# Design review of a minibinder against holo-[acyl-carrier-protein] synthase

The target is holo-[acyl-carrier-protein] synthase from Caldicellulosiruptor, the enzyme that attaches a phosphopantetheine arm to acyl carrier protein. The site spans helices, loops and short stretches of strand, and mixes nonpolar side chains with charged ones, many of them basic.

Target sequence: MIFNIGIDIVEVERFKNIKRFDSFLKRVFTQKELEYIRSKNFNMLTIAGYFAAKEAVAKALSTGIVFGFKDIEIQKDTNGCPKVKLYNRAKEICENLKITNIVLSISHQNSVAVACAIAEKEE

Starting binder, 81 residues: MSDENKLVMADGRNEIAAEVNGKEIIFTFDSREERLEFLRKILGADDGETLTATADNGNTYEFTAEEDGTISVRLIEEAAQ

Backbone model:
């Protein structure tokens, strides 16, 4: 059954005035995510999409639970579909809530990225 | 439990969360846009740079961009009353 849903929308323009963009990337993204972002030549829609995905997953894991941006890793499966891997406190929260799956979708249009995350649990 | 002073994302609307001394501290912004601007400022700051915010509990906290890529958070002012 569905435990919760998270949606987030991020405008690429919001990333254009970051003082230290290299630091922002390193603070937000895991090494694996940075490798992917680098392979896309630091495409701003890709970066905004991954950021939106992390926020959407955080919303789907419910309120009042503290974890970092790197505790939610966005990956691609063999079909290029976005997948979520959780670490540390986010992983513990999923286990405690008995969440068995997180379904993630990311879309882009113009200068906007949107992500939707659905957390599922068994009864 | 890890002792930790990190900026985190709970509820993603117009709030952020941090853990300070084992307690969850919530910061509510006037808008989603203001929350995102705060995050961009601190996540994109120079190492050692700081930014302050007042939490929902009324206390003021200092966020520090650390050299190791974390964002630390500490109490700097308690609510007056």
């Amino acid at each position: 059954m569905i435990f919760n849903i998270g949606i987030d929308i991020v405008e690429v323009e919001r990333f254009k005035n970051i003082k230290r963009f290299d630091s922002f990337l390193k603070r937000v993204f895991t090494q694996k995510e940075l490798e992917y972002i680098r392979s896309k030549n630091f495409n701003m829609l890709t970066i905004a999409g991954y950021f939106a995905a992390k926020e959407a997953v955080a919303k789907a894991l419910s309120t009042g639970i503290v974890f970092g941006f790197k505790d939610i890793e966005i990956q691609k499966d063999t079909n290029g579909c976005p997948k979520v891997k959780l670490y540390n406190r986010a992983k513990e929260i999923c286990e405690n809530l008995k969440i068995t799956n997180i379904v993630l979708s990311i879309s882009h249009q113009n200068s906007v990225a949107v992500a939707c995350a659905i957390a599922e649990k068994e009864e | 439990m890890s002792d930790e002073n990190k900026l985190v994302m709970a509820d993603g609307r117009n709030e952020i969360a941090a853990e300070v001394n084992g307690k969850e501290i919530i910061f509510t912004f006037d808008s989603r846009e203001e929350r995102l601007e705060f995050l961009r400022k601190i996540l994109g700051a120079d190492d050692g740079e700081t930014l302050t915010a007042t939490a929902d509990n009324g206390n003021t906290y200092e966020f520090t961009a650390e050299e190791d890529g974390t964002i630390s958070v500490r109490l700097i002012e308690e609510a007056a009353q």

The binder meets the site mainly through its first helix and the loop that follows. All structures and binding effects described here are computed, and none is measured.

1. The first change is lysine in place of Val8, which lies on the binder's first strand against target Val66 and Phe67. Once lysine is in the sequence, predicted affinity is higher. Lys8 keeps both neighbours, probably through its hydrocarbon stem, and binder Glu33 now touches target Arg14. The local contacts do not explain the gain. This variant becomes the running best.

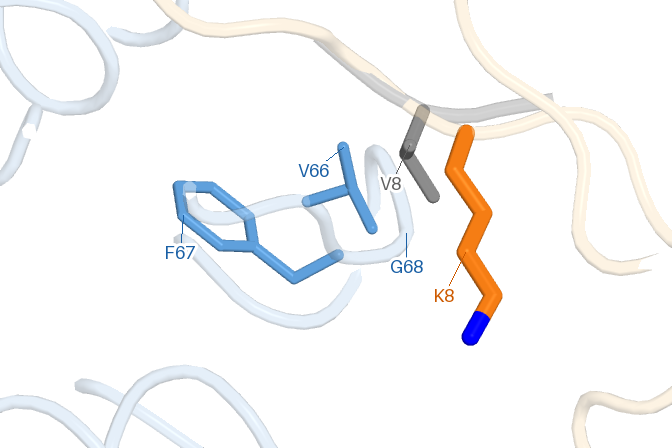
Lysine in place of Val8 near target Val66, Phe67 and Gly68, with the old side chain gray, the new one orange and target residues blue. Dashes in these pictures mark polar contacts in a single prediction; some don't hold up in repeat predictions, and the text doesn't count them.

2. Lysine goes in place of Arg35 and aspartate in place of Leu43, both on the first helix. Arg35 forms a salt bridge with target Glu55, while Leu43 nestles among target Phe24, Arg27, Val28 and Phe69. Following these changes, the target is predicted to be bound far worse than by the running best. No reliable pose emerges. Burying a carboxylate among nonpolar groups is a plausible cause, though this step cannot separate the two changes.

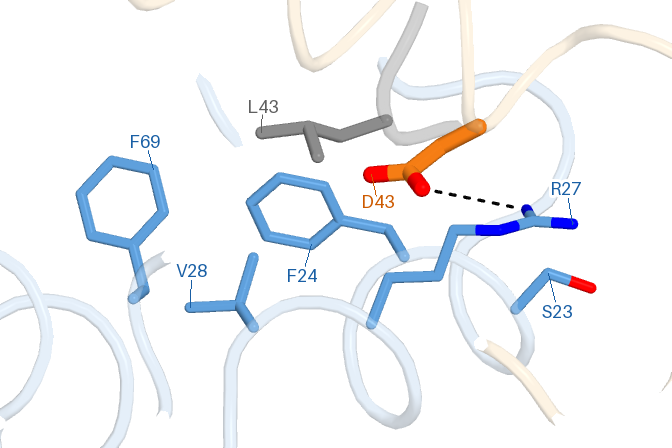
Aspartate in place of Leu43, with target Phe24, Arg27, Val28 and Phe69.

3. This step puts tyrosine in place of Leu36 and arginine in place of Glu49. In the starting complex, Leu36 on the first helix touches target Arg14 and Phe51, and Glu49 on the fourth strand pairs with target Lys19. In the calculations, the pair appears to compromise binding severely, and the binder cannot be placed with confidence. The ring may crowd the interface, the arginine may repel target Lys19, or both.

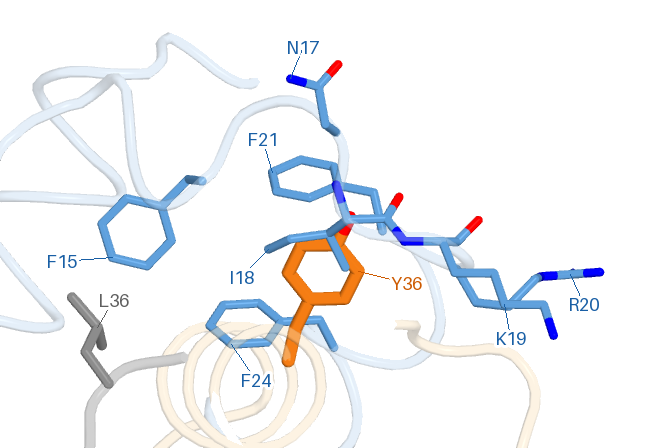
Tyrosine in place of Leu36, laid onto the earlier pose near target Phe15, Ile18 and Phe24.

4. Tryptophan goes in place of Ala45, a residue in the loop after the first helix whose backbone hydrogen-bonds to target Arg27. The binder carrying it falls far short of the running best in predicted binding. Its position on the target is uncertain, perhaps because the loop cannot hold its shape around so large a side chain.

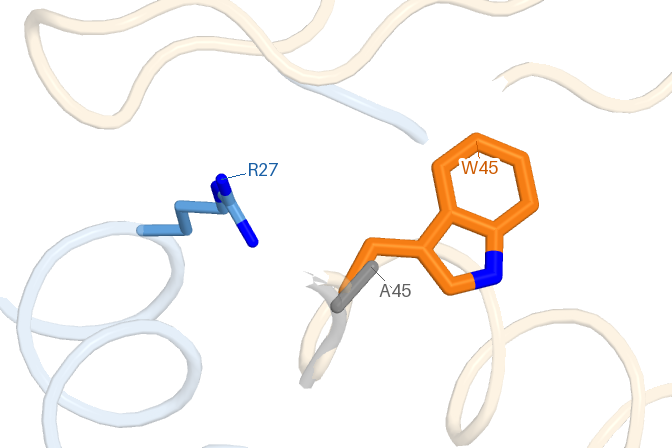
Tryptophan in place of Ala45, beside target Arg27.

5. Aspartate is tried in place of the same Ala45, with its backbone bond to target Arg27. Benchmarked against the running best, the variant ranks far lower for predicted binding. The backbone bond survives, and Asp45 forms a salt bridge with target Lys19 while binder Glu49 loses its own. That exchange hardly explains so large a drop. Together with step 4, it suggests that the loop needs a small, uncharged residue here.

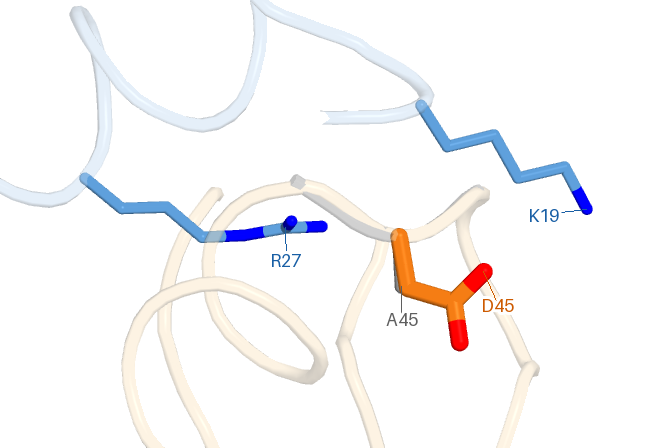
Aspartate in place of Ala45, with target Lys19 and Arg27.

6. Alanine goes in place of Gly12, a binder loop residue with no lasting contact with the target. For modelled binding, the change is inconsequential. Alanine finds no partner either, so its methyl group probably lies outside the interface. Glycine stays.

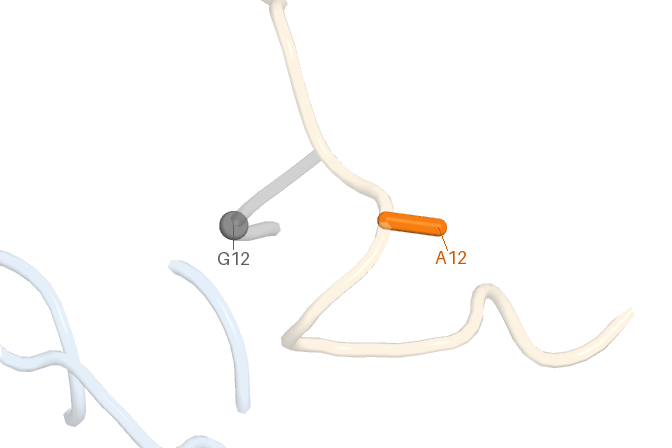
Alanine in place of Gly12, with the old binder laid onto the new pose and no target residue close enough to draw.

7. Proline goes in place of Asp11 and tyrosine in place of Gly69. Binder Asp11, in a loop, hydrogen-bonds to target Ser62 and touches target Gly64, while binder Gly69, on the sixth strand, only grazes target Arg27. With both in the sequence, affinity is expected to be higher. Pro11 rests on target Ser62, and Tyr69 lies across target Ser23, Lys26 and Arg27. Elsewhere, binder Glu24 pairs with target Arg89, and binder Asp46 leans on target Lys19. The tyrosine may cover surface that glycine leaves open and the proline may stiffen its loop, but this step alone credits neither. Both are carried forward.

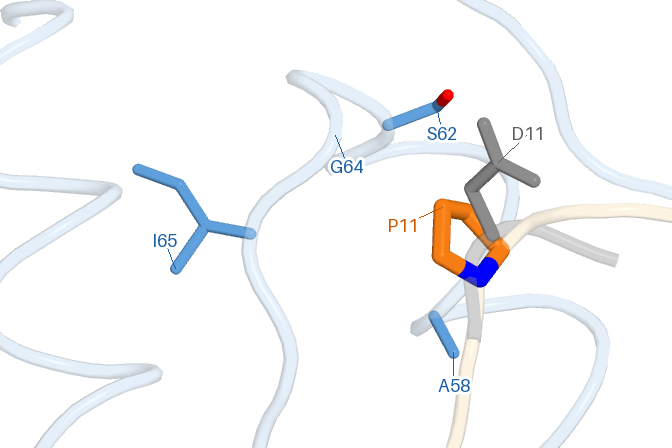
Proline in place of Asp11, near target Ala58, Ser62, Gly64 and Ile65.

8. Phenylalanine goes in place of Arg40, a first-helix residue that touches target Ile18 and hydrogen-bonds to the target backbone at Lys16 and Asn17. Following this change, the target is predicted to be bound better than by the running best. The ring settles among target Arg14, Phe15, Ile18, Phe24 and Phe51. Filling this largely nonpolar pocket apparently outweighs losing the hydrogen bonds and the salt bridge from binder Glu24 to target Arg89. Phe40 joins the running best.

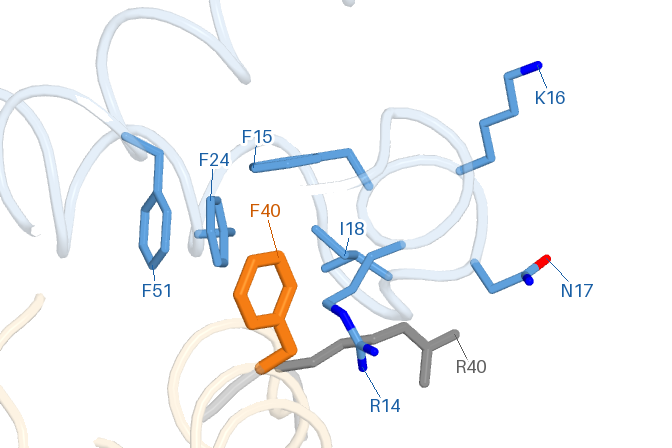
Phenylalanine in place of Arg40, among target Arg14, Phe15, Ile18, Phe24 and Phe51.

9. Tyrosine goes in place of Met9. This binder loop residue lies against target Lys54, Glu55, Ala58, Gly68 and Phe69, and shares a backbone hydrogen bond with target Phe67. The change appears neutral for computed binding. Tyrosine keeps all of this and adds packing against target Phe67 and Ile72, which suggests that methionine already covers the useful surface. Met9 stays.

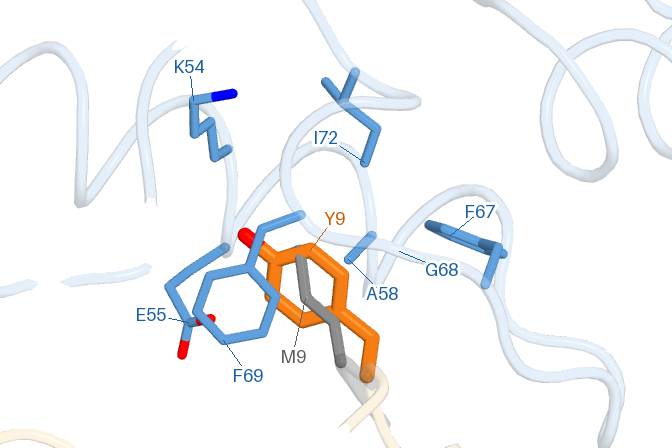
Tyrosine in place of Met9, with target Lys54, Glu55, Phe67, Phe69 and Ile72.

10. Aspartate goes in place of Leu36, which in the running best leans on target Arg14. This binder underperforms the running best by a wide margin in predicted binding, and it has no dependable pose. Although aspartate could in principle pair with arginine, it removes nonpolar surface and favors helices less. A need for a medium-sized hydrophobic residue would fit both this result and step 3.

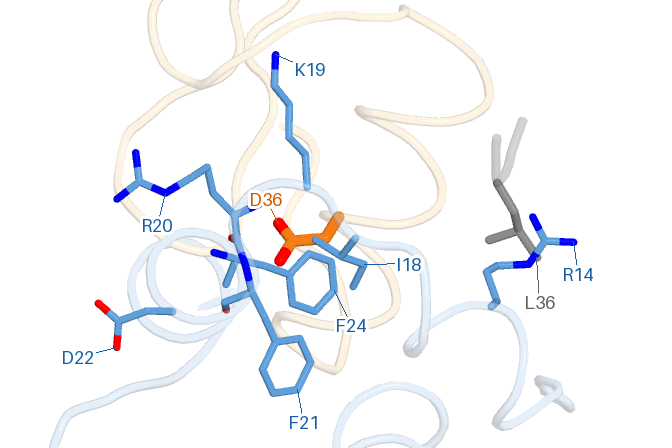
Aspartate in place of Leu36, laid onto the earlier pose near target Arg14, Ile18 and Phe24.

11. Tyrosine goes in place of Arg32, a first-helix residue that forms a salt bridge with target Asp8 and hydrogen-bonds to the backbone of target Ile9. Set against the running best, the variant ranks about equally for predicted binding. Tyrosine hydrogen-bonds to the same partners, so polar reach may matter more here than charge. Arg32 is retained.

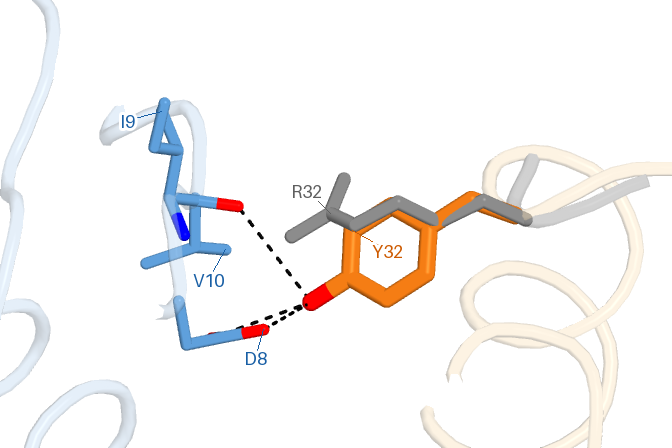
Tyrosine in place of Arg32, beside target Asp8, Ile9 and Val10.

12. Asparagine goes in place of Arg35, the binder's partner for target Glu55. For predicted binding, this makes little difference. Asn35 has no persistent contact, while binder Met9 reaches target Ile72 and binder Arg32 sits near the like charge of target Lys59. The salt bridge seems dispensable, which points toward the Leu43 change as the problem in step 2. The running best keeps Arg35.

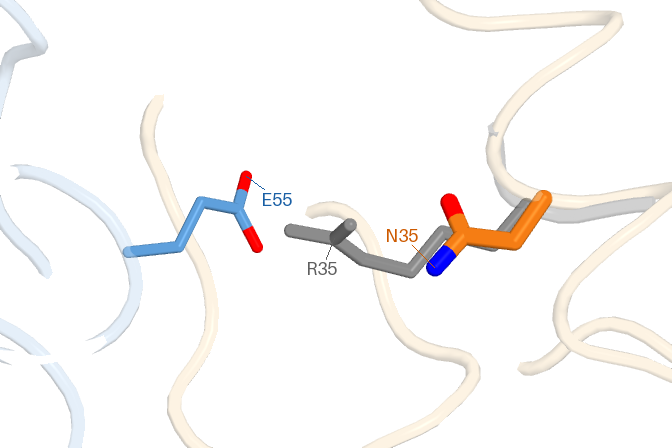
Asparagine in place of Arg35, with target Glu55.

13. Aspartate goes in place of Glu49, which pairs with target Lys19. With the shorter acid in the sequence, predicted affinity is essentially unchanged. The salt bridge persists, presumably because the flexible lysine can adjust. Glu49 stays.

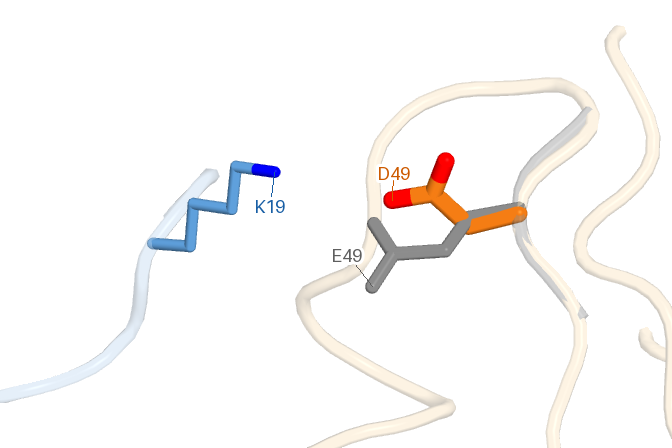
Aspartate in place of Glu49, with target Lys19.

14. Aspartate returns in place of Pro11, which rests on target Ser62. Following the reversal, the target is expected to be bound about as well as by the running best. Asp11 holds no steady contact, binder Lys8 loses touch with target Phe67, and binder Met9 with target Lys54. Binder Arg32 again nears target Lys59. Since removing proline costs little, Tyr69 probably accounts for the gain in step 7. Pro11 remains in the running best.

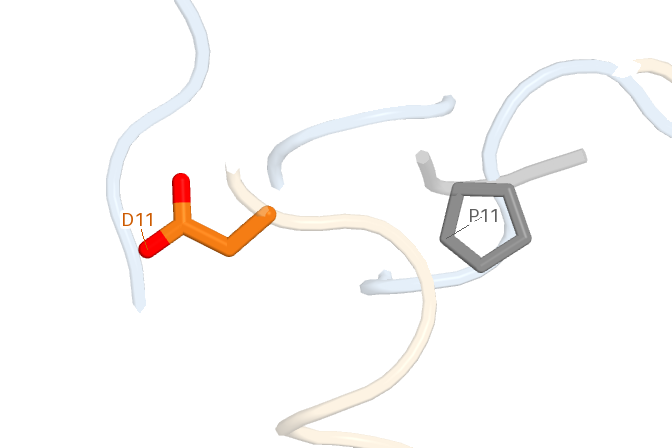
Aspartate in place of Pro11, with the old binder laid onto the new pose and no target residue close enough to draw.

15. Aspartate goes in place of both Pro11 and Leu36, which touch target Ser62 and Arg14 respectively. In the calculations, the combination appears to weaken binding greatly, and no convincing complex forms. Steps 10 and 14 test each change alone and indicate that the Leu36 change is enough to explain the drop.

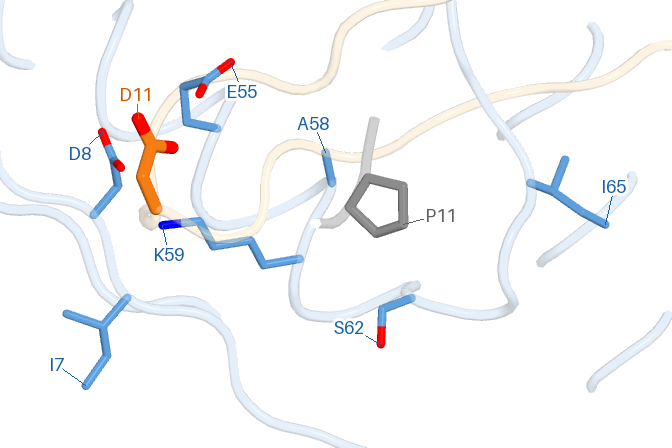
Aspartate in place of Pro11, laid onto the earlier pose near target Ala58, Lys59, Ser62 and Ile65.

16. Asparagine goes in place of Glu33 and aspartate in place of Glu37, both on the first helix. Glu33 forms a salt bridge with target Arg14, which Glu37 only brushes. The binder carrying both roughly matches the running best in modelled binding. Asn33 hydrogen-bonds to that arginine and Asp37 takes over the salt bridge, so the changes may offset each other. Neither is kept.

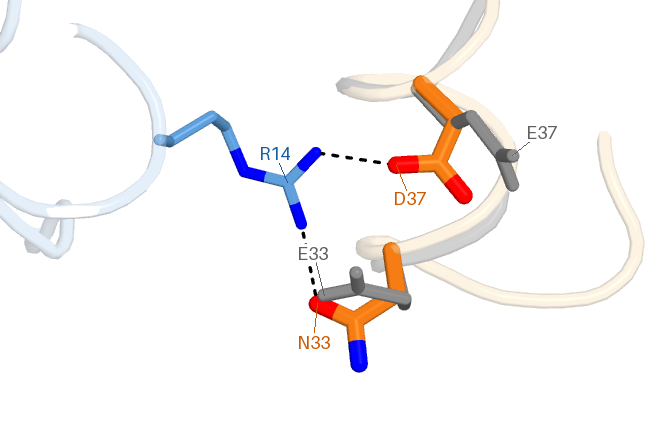
Asparagine in place of Glu33 and aspartate in place of Glu37, around target Arg14.

17. Aspartate goes in place of Glu24, which sits on the binder's third strand against target Val66. Compared with the running best, the variant ranks about level for predicted binding. Asp24 keeps that contact and pairs with target Arg89, while binder Tyr69 loses its packing against target Arg27. The new salt bridge may be too exposed to add much, or the two effects may cancel. Glu24 stays.

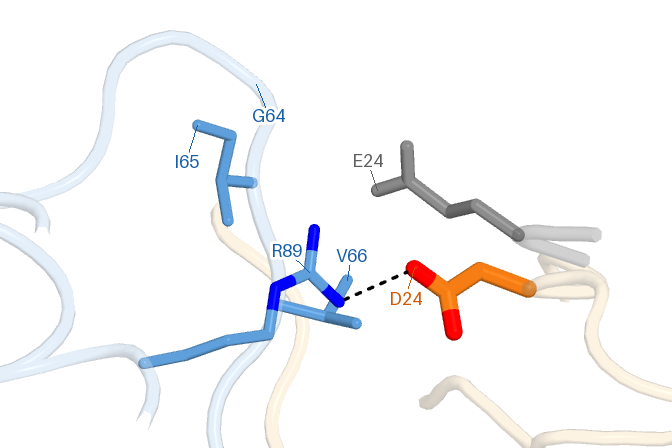
Aspartate in place of Glu24, near target Gly64, Ile65, Val66 and Arg89.

The best design overall is the variant from step 8, which differs from the start by Lys8, Pro11, Phe40 and Tyr69. It ranks far above the start for predicted binding, and its interface is modelled with confidence.

Final binder: MSDENKLKMAPGRNEIAAEVNGKEIIFTFDSREERLEFLFKILGADDGETLTATADNGNTYEFTAEEDYTISVRLIEEAAQ

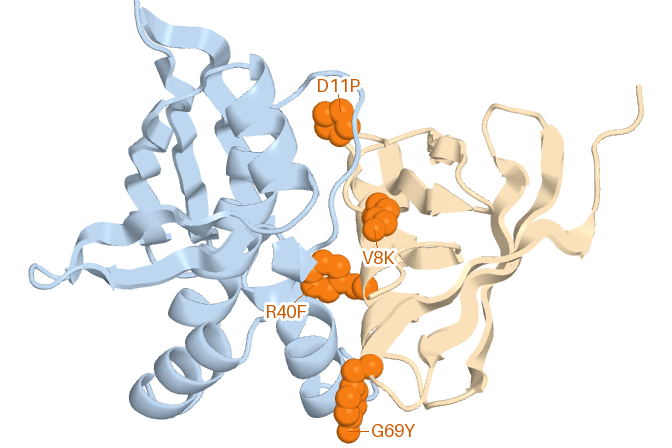
The whole final complex, with the target pale blue, the binder pale orange and the side chains that differ from the start as orange spheres.

The predictions favor a hydrophobic face on the binder's first helix: leucine at 36 against target Arg14, phenylalanine at 40 in the pocket around target Phe15, Ile18, Phe24 and Phe51, and leucine at 43 against target Phe24, Val28 and Phe69. Beside that core, they favor lysine over valine at binder position 8, accept methionine or tyrosine at 9, and probably reward tyrosine at 69, over target Ser23, Lys26 and Arg27.

Around the rim, binder acids at 46, 47 and 49 meet target Lys19, Arg20 and Arg27, though the first two are never varied. The polar contacts at binder positions 24, 32, 33, 35, 37 and 49 tolerate some substitution, with no predicted gain. The predictions argue against aspartate at 36 and against bulk or negative charge at 45, where alanine is preferred. Aspartate at 43, tyrosine at 36 and arginine at 49 are also suspect, although each is seen only alongside another change.